# Designing a minibinder for a DUF302 protein

A glutamate ends the target's chain, its negative charge lying beside two helices that offer small hydrophobic side chains and a few positive charges. The target is a bacterial DUF302 domain-containing protein, and the binder is an 82-residue miniprotein. However plausible they look, all structures and binding effects here are computed, not measured.

Target: MTGGSSTMAPHSDRGIIDERSRHSVEQTVQSLTALLHAKGVTLFALVDHSGEAAKIGMTMPPTKLLIFGNPKAGTPLMLAAPSVAIDLPLKILVWEDARGRTWLSYNSPAYLQERHGVPQALLPNIAVVETLARAAGE

Starting binder: MKYNLTKKEIFKLKVLYRLGKTEFKEGFSDEELQKEAKEAIERFAKDNKLSKDAKKVVKELLALVEKKDFKKVKELFKKILK

A model of the two together, with the target as the first chain:
């Protein structure tokens, strides 16, 4: 039996790619931060959703959103397809599911392309999100 | 043990290895791999206060990357990260 199984990636049918990480949320975030530095990509923000919940006395599994990019890649995208700016900078969600498994989730390049009419020639400018997610989960 | 590397250096070198392995799997050309590896290794060297042995590793890696000898690059990473 393939497809539709409960053991499959949590969001595969919604324009989101879910990558399994071999590491904890904390370790995966640490790796992703180092990968961004290695690629010369700016980390603009880290949104610690589970930490914010804890500040108001609520509990959720570790959940952190890294928002990153560089204007060299982003500016041509926005000039060609202005609405893509609503989905930039690129971002990766690192989160733990109910079974304790760690995931990296991000908007697929294909989804962003179709949503905003991104020219095929500029797809490499967003495809780096997949490389970063795959490397961070390895 | 051939290299005496700090925990931070080992972690960051593991990151560089993982990046290159992922780019190779994604089908980067030898020229793309050389460019990406050189830039990442040079950034690592520039942005960190490297131990003596880490400087040796960087020098060896850059020489192999310049020759596009990615088999030996992989072998060197495996040796230092085992």
């Amino acid at each position: 039996m393939t497809g539709g199984s409960s053991t499959m990636a949590p969001h595969s049918d919604r324009g989101i790619i879910d990558e399994r990480s071999r590491h904890s949320v904390e370790q995966t975030v640490q790796s992703l931060t180092a990968l961004l530095h290695a690629k010369g990509v700016t980390l603009f923000a880290l949104v610690d959703h589970s930490g914010e919940a804890a500040k108001i006395g609520m509990t959720m599994p570790p959940t952190k959103l890294l928002i990153f990019g560089n204007p060299k890649a982003g500016t041509p995208l926005m000039l060609a397809a202005p609405s893509v700016a609503i989905d930039l900078p690129l971002k990766i969600l690192v989160w733990e599911d109910a079974r304790g498994r760690t995931w990296l989730s991000y908007n697929s390049p294909a989804y962003l392309q179709e949503r905003h009419g991104v020219p095929q020639a500029l797809l490499p400018n967003i495809a780096v999100v997949e490389t970063l997610a795959r490397a961070a989960g390895e | 043990m051939k290299y005496n590397l700090t925990k931070k250096e080992i972690f960051k070198l593991k990151v560089l290895y993982r990046l290159g392995k992922t780019e190779f799997k994604e089908g980067f050309s030898d020229e793309e791999l050389q460019k990406e590896a050189k830039e990442a290794i040079e950034r690592f060297a520039k942005d960190n206060k490297l131990s003596k042995d880490a400087k040796k590793v960087v020098k060896e890696l850059l020489a192999l990357v310049e020759k596009k000898d990615f088999k030996k690059v992989k072998e060197l990473f495996k040796k230092i990260l085992k």

Each step edits the template, the best design so far. Residues belong to the binder unless marked as the target's.

## Step 1

Is the F11M, R18Y, E23M variant predicted to bind more strongly?

Result: No, far more weakly, with no reliable pose. In the template's first helix, F11 rests on target Q30, R18 hydrogen-bonds to target S31 and the chain's end, and E23 pairs with target K39. Removing both charges may cost polar anchors.

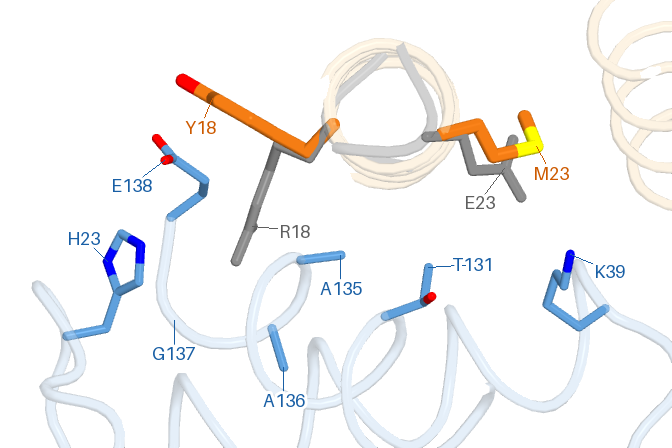
R18Y and E23M overlaid on the template's pose near target K39 and E138, with old side chains gray, new ones orange and target residues blue. Dashes in these pictures mark polar contacts in a single prediction; a bond that most other predictions lack is treated as absent in the text.

## Step 2

Do F11A, L19Y and E36D impair predicted binding?

Result: Yes, severely, and the pose becomes uncertain. Alanine lacks F11's ring, tyrosine may crowd L19's place against target L35 and K39, and aspartate shortens the second helix's reach toward that lysine.

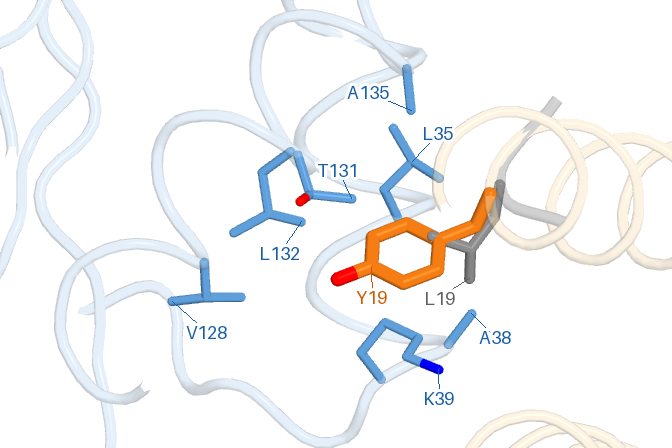
L19Y near target L35 and K39.

## Step 3

What would you expect from N4K, T22V and R43S?

Result: Expect much weaker binding. Loop position 4 stays off the interface, and V22 keeps threonine's contacts while adding target R134. In the second helix, S43 bonds to target H37's backbone instead of A38's and loses target G40, perhaps because it is too short.

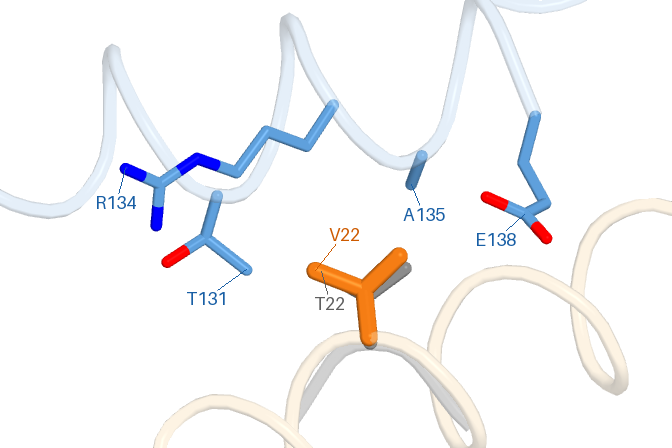
T22V beside target T131, R134 and A135.

## Step 4

Is the L16F, R18N, K21E variant a tighter or looser binder?

Result: Much looser, as modelled. F16 gains contact with target A38, but N18 retains only arginine's backbone bond to target E138. E21 loses lysine's faint contact with that glutamate and may be repelled by it.

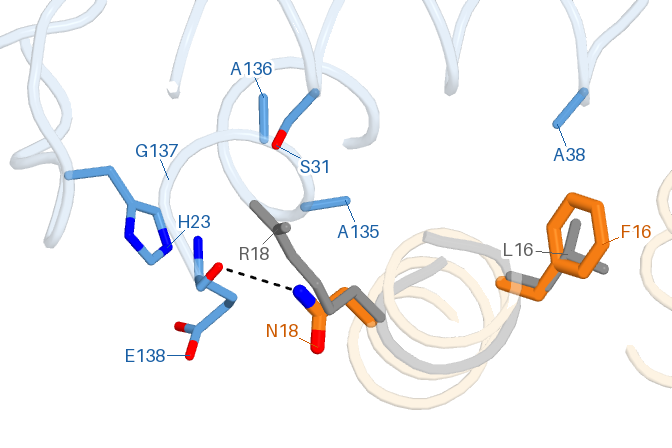
R18N and L16F with target S31, A38 and E138.

## Step 5

Are V15A, K21Y and R43K bad news for binding?

Result: Yes, predicted binding suffers badly, and no pose is convincing. Alanine offers target A34 and L35 less surface than valine, and tyrosine removes a charge near target E138. K43 stays positive but may not reproduce arginine's fit.

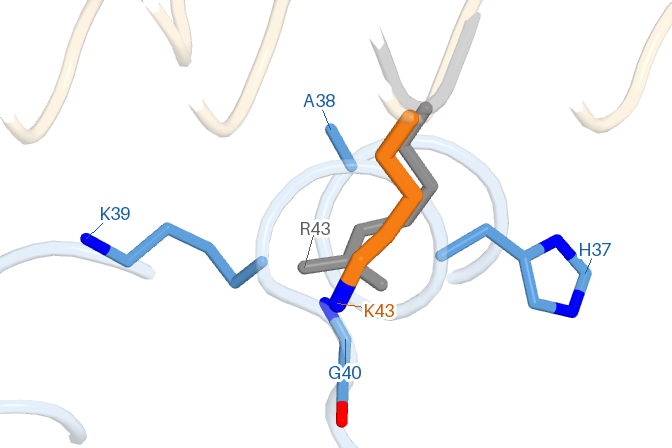
R43K overlaid on the template's pose beside target H37 to G40.

## Step 6

Does the T22H, E36Q, R43L variant hold on more tightly?

Result: Seemingly not; its modelled grip loosens greatly. H22 gains a hydrogen bond to target E138 but leaves target T131. Q36 reduces the salt bridge with target K39 to a hydrogen bond, and L43 only grazes the helix end that arginine bonded to.

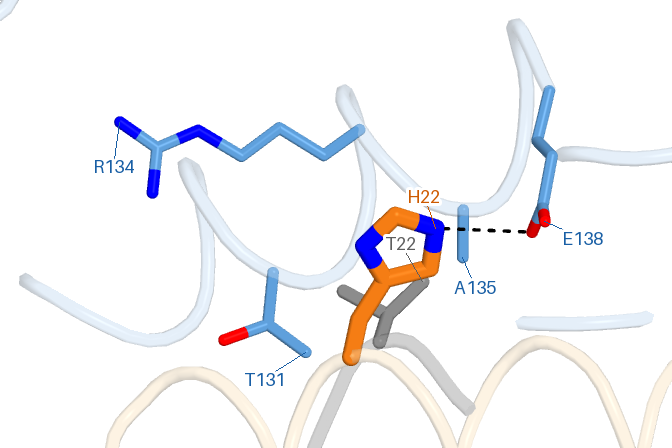
T22H among target T131, R134, A135 and E138.

## Step 7

Is the M1S, R18K, F44V variant predicted to bind more strongly?

Result: Yes, and it becomes the template. K18 keeps the bonds to target S31 and E138, though not those to target A135 and A136. V44 meets target A38, where phenylalanine made no steady contact, so a smaller side chain may seat the second helix better. T22 and E26 gain packing against target R134, while S1 stays away.

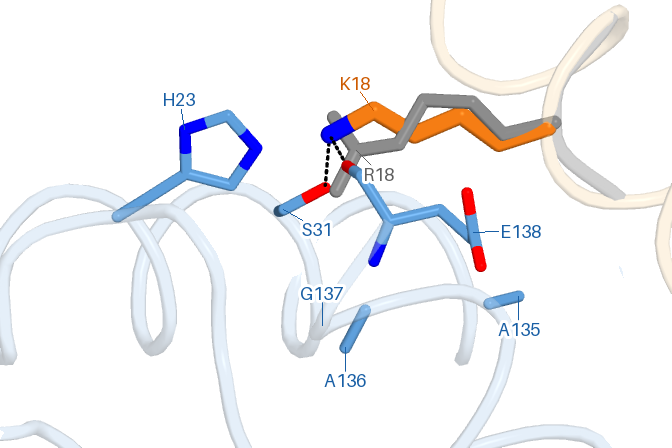
R18K near target S31 and E138.

## Step 8

Do K18I, E23L and R43M impair predicted binding?

Result: Yes, heavily, leaving no dependable pose. These hydrophobic side chains cannot supply the template's hydrogen bonds to target S31, A38 and E138, or its salt bridge from E23 to target K39.

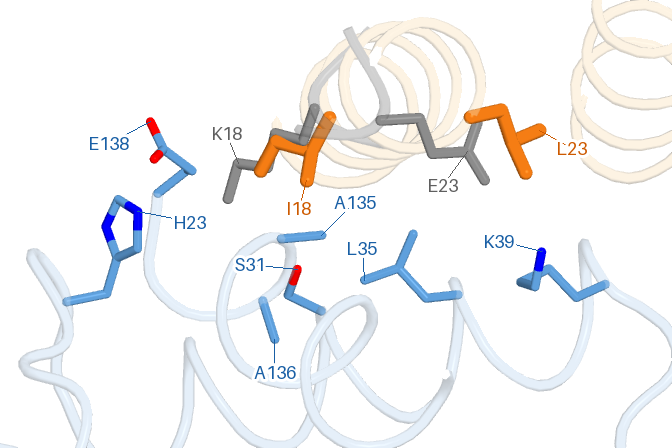
K18I and E23L near target S31, K39 and E138.

## Step 9

What would you expect from K18N, L19S and A40T?

Result: Expect far weaker binding, with the pose unresolved. Asparagine shortens position 18, serine removes leucine's hydrophobic cover for target L35, and branched threonine may crowd target A38 where alanine fits.

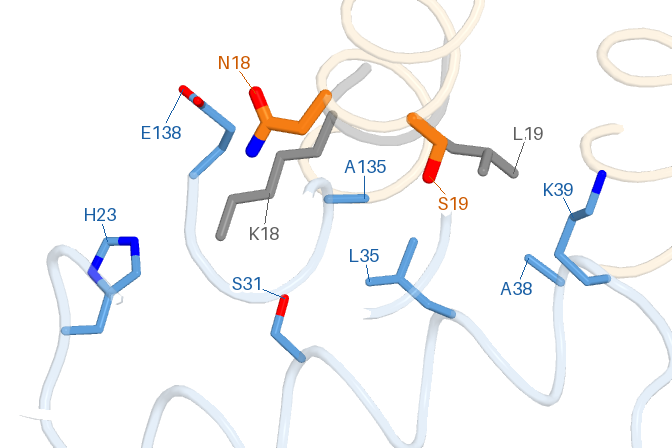
L19S and K18N overlaid on the template's pose near target L35 and E138.

## Step 10

Is the E9D, E26M, E32Q variant tighter or looser?

Result: Neither; predicted affinity roughly matches the template, which stays. Positions 9 and 32 make no steady target contact. M26 loses the hydrogen bond to target T131 and salt bridge to target R134, but lies against both and target E130, which may compensate.

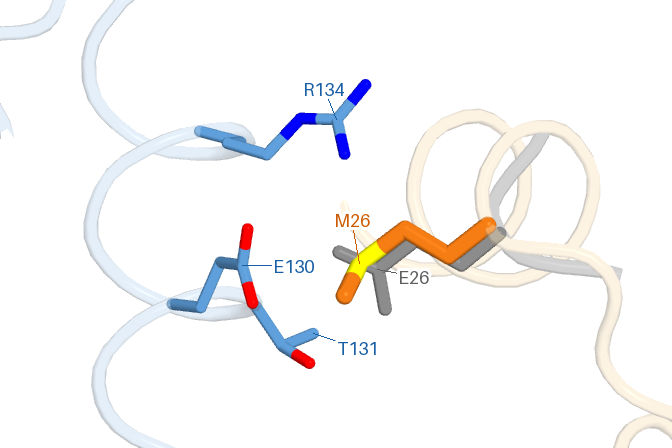
E26M beside target E130, T131 and R134.

## Step 11

Are K18S, K25R and E26M bad news?

Result: No, the prediction is neutral, and the template stays. S18 trades lysine's contacts for a bond to target A135's backbone, R25 preserves the salt bridge to target E138, and M26 again substitutes packing for polar bonds. Position 18 apparently needs no positive charge.

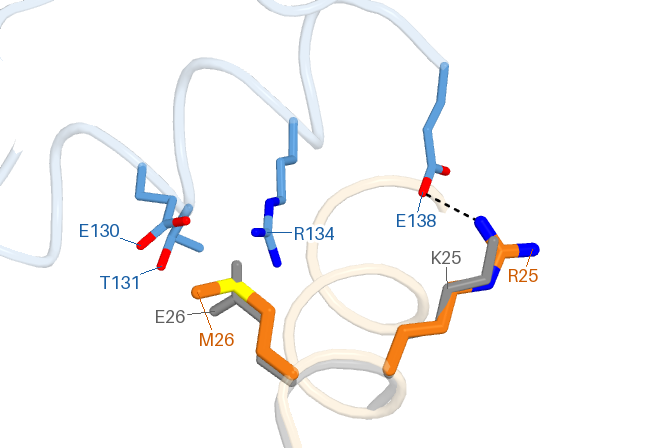
E26M and K25R near target R134 and E138.

## Step 12

Does the F11K, K18R, E23A variant hold on more tightly?

Result: Seemingly not; its modelled grip is far looser and its pose uncertain. The starting binder accommodated R18, so suspicion falls on losing F11's ring against target Q30 and A34, or E23's charge beside target K39.

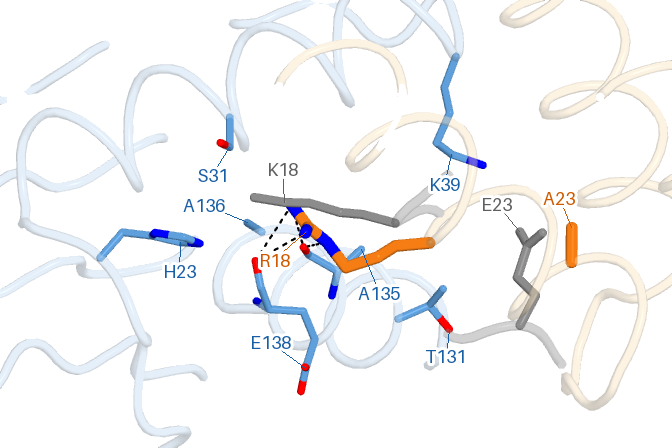
K18R and E23A near target S31, K39 and E138.

## Step 13

Is the F11L, L19Y, E36K variant predicted to bind more strongly?

Result: No, much more weakly, without a trustworthy pose. Leucine offers less surface than F11, tyrosine again enlarges the side chain facing target L35, and K36 puts a positive charge where glutamate paired with target K39.

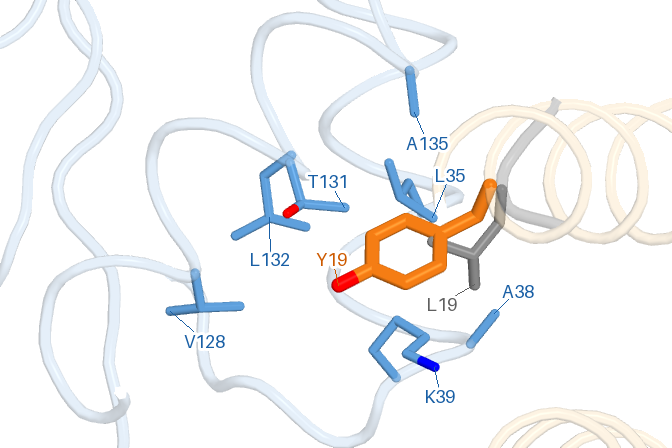
L19Y beside target L35, A38 and K39.

## Step 14

Do V15F, E26K and E39R impair predicted binding?

Result: Yes, sharply, and no clear pose emerges. Phenylalanine may overfill valine's space at target A34 and L35, while K26 could repel target R134. The replaced E39 only brushes target A38.

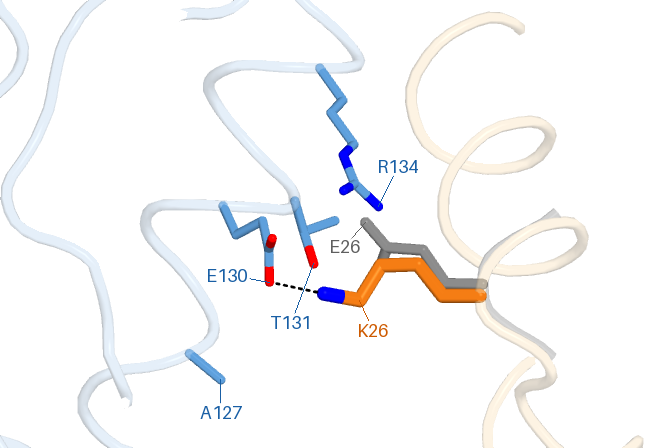
E26K near target E130, T131 and R134.

## Step 15

What would you expect from K8E, V15I and K46R?

Result: Expect stronger binding; all three edits carry forward. I15 keeps valine's contacts with target A34 and L35 and adds target S31, suggesting that one extra carbon fills spare room. Positions 8 and 46 remain off the interface, though they could contribute indirectly.

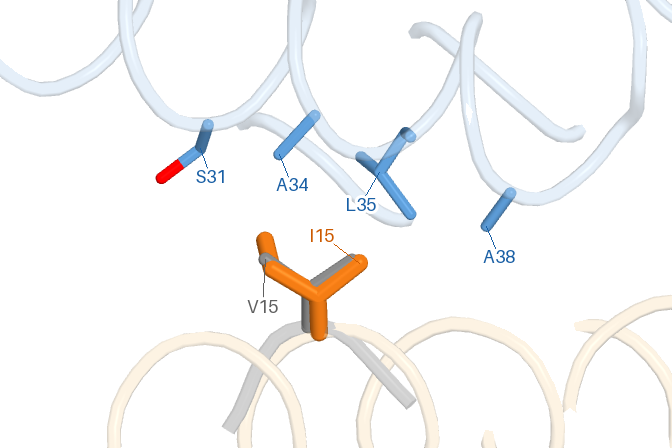
V15I against target S31, A34 and L35.

## Step 16

Is the K12L, K18D, K25R variant tighter or looser?

Result: Tighter, by prediction, making it the new template. D18 loses lysine's backbone bond to target E138 and sits close to its like charge, which alone looks unfavorable. However, R25 turns a faint contact into a salt bridge with that glutamate, K14 bonds to its backbone and K21 leans against it, perhaps compensating. F11 also reaches target S31, while L12 makes no steady contact.

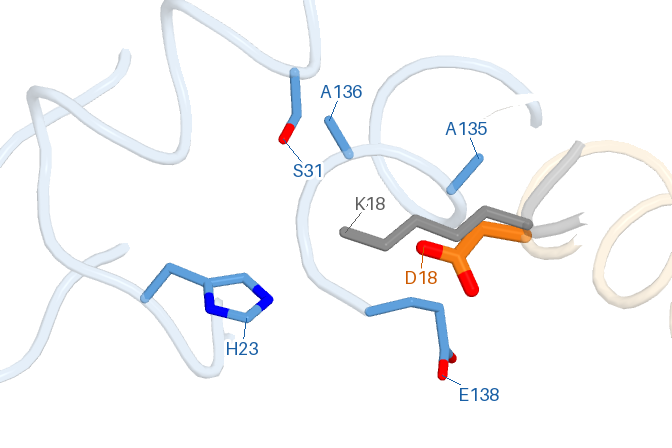
K18D near target S31 and E138.

## Step 17

Are K14E, E39P and R43E bad news?

Result: Yes, predicted binding collapses and the pose is unreliable. Glutamate side chains cannot donate the hydrogen bonds that K14 and R43 make to the backbone of target E138 and A38, respectively. Proline may also distort the second helix.

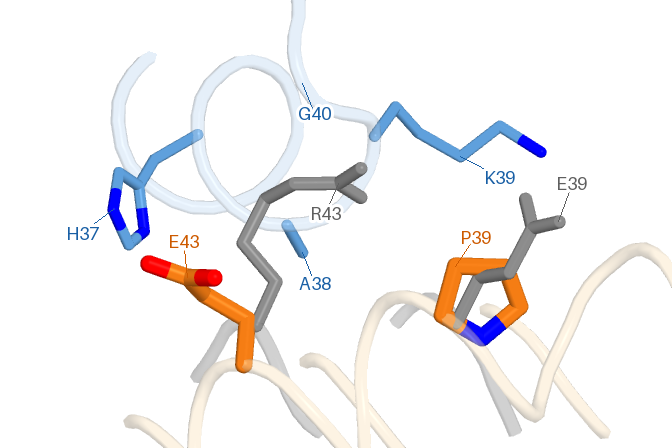
R43E and E39P overlaid on the template's pose near target H37 to G40.

## Step 18

Does the L16I, E39K, R43E variant hold on more tightly?

Result: Seemingly not; its modelled grip is much weaker, with no settled pose. L16 and E39 only skim target A38, making R43 the likelier loss. Exposed backbone oxygens at a helix end generally suit arginine and repel glutamate.

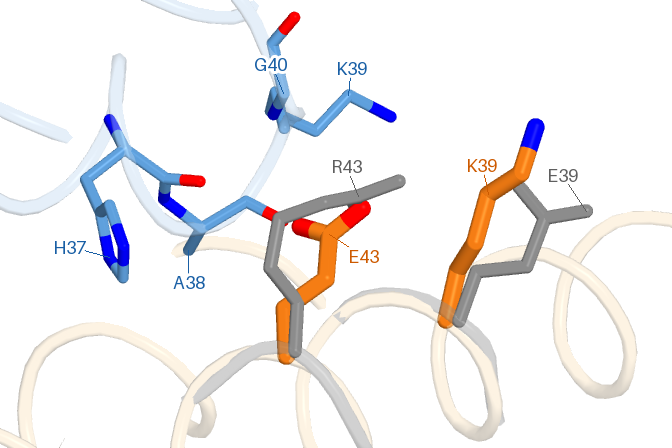
R43E and E39K overlaid on the template's pose near target H37 to G40.

## Step 19

Is the D18E, R43E, D47E variant predicted to bind more strongly?

Result: No, far more weakly, and its pose is doubtful. Besides reversing R43's charge, the edits lengthen the acid beside target E138 and may disturb D47's hydrogen bond to target H37.

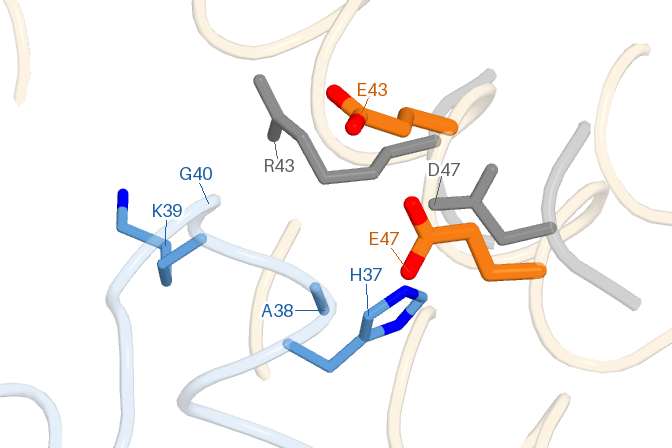
R43E and D47E overlaid on the template's pose near target H37 and A38.

## The best design

The step 16 design is best, with a confidently modelled interface and far better predicted binding than the start. It carries M1S, K8E, K12L, V15I, R18D, K25R, F44V and K46R.

Final binder: SKYNLTKEEIFLLKILYDLGKTEFREGFSDEELQKEAKEAIERVARDNKLSKDAKKVVKELLALVEKKDFKKVKELFKKILK

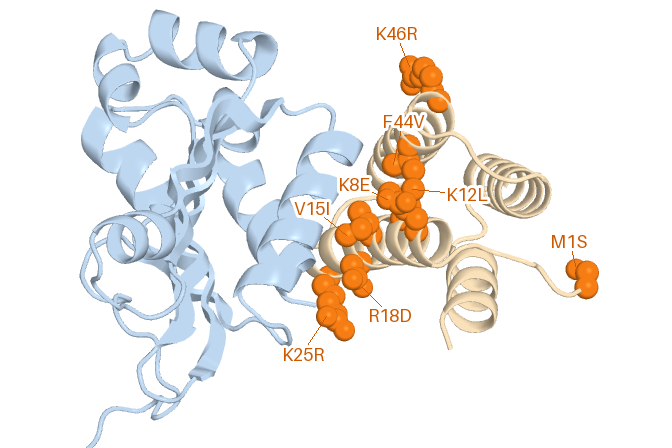
The final complex, with the target pale blue, the binder pale orange and side chains that differ from the start as orange spheres.

## What this target wants

Edits always came in threes, so individual preferences are inferences. The predictions favor a hydrophobic core of F11, I15 and L19 along target Q30 to L35, with compact A40 and V44 against target A38 and T22 against target T131 and A135.

Around that core, they favor acidic E23 and E36 for target K39, R43 at the end of that target helix, D47 for target H37, and basic K14, K21 and R25 around target E138. Position 18 accommodates arginine, lysine, serine or aspartate in suitable company, and position 26 accepts glutamate or methionine.

The predictions argue against replacing F11, L19, E23, E36 or especially R43, since every variant that did so fared far worse. They also discourage alanine or phenylalanine at 15, and positive charges facing target K39 or R134.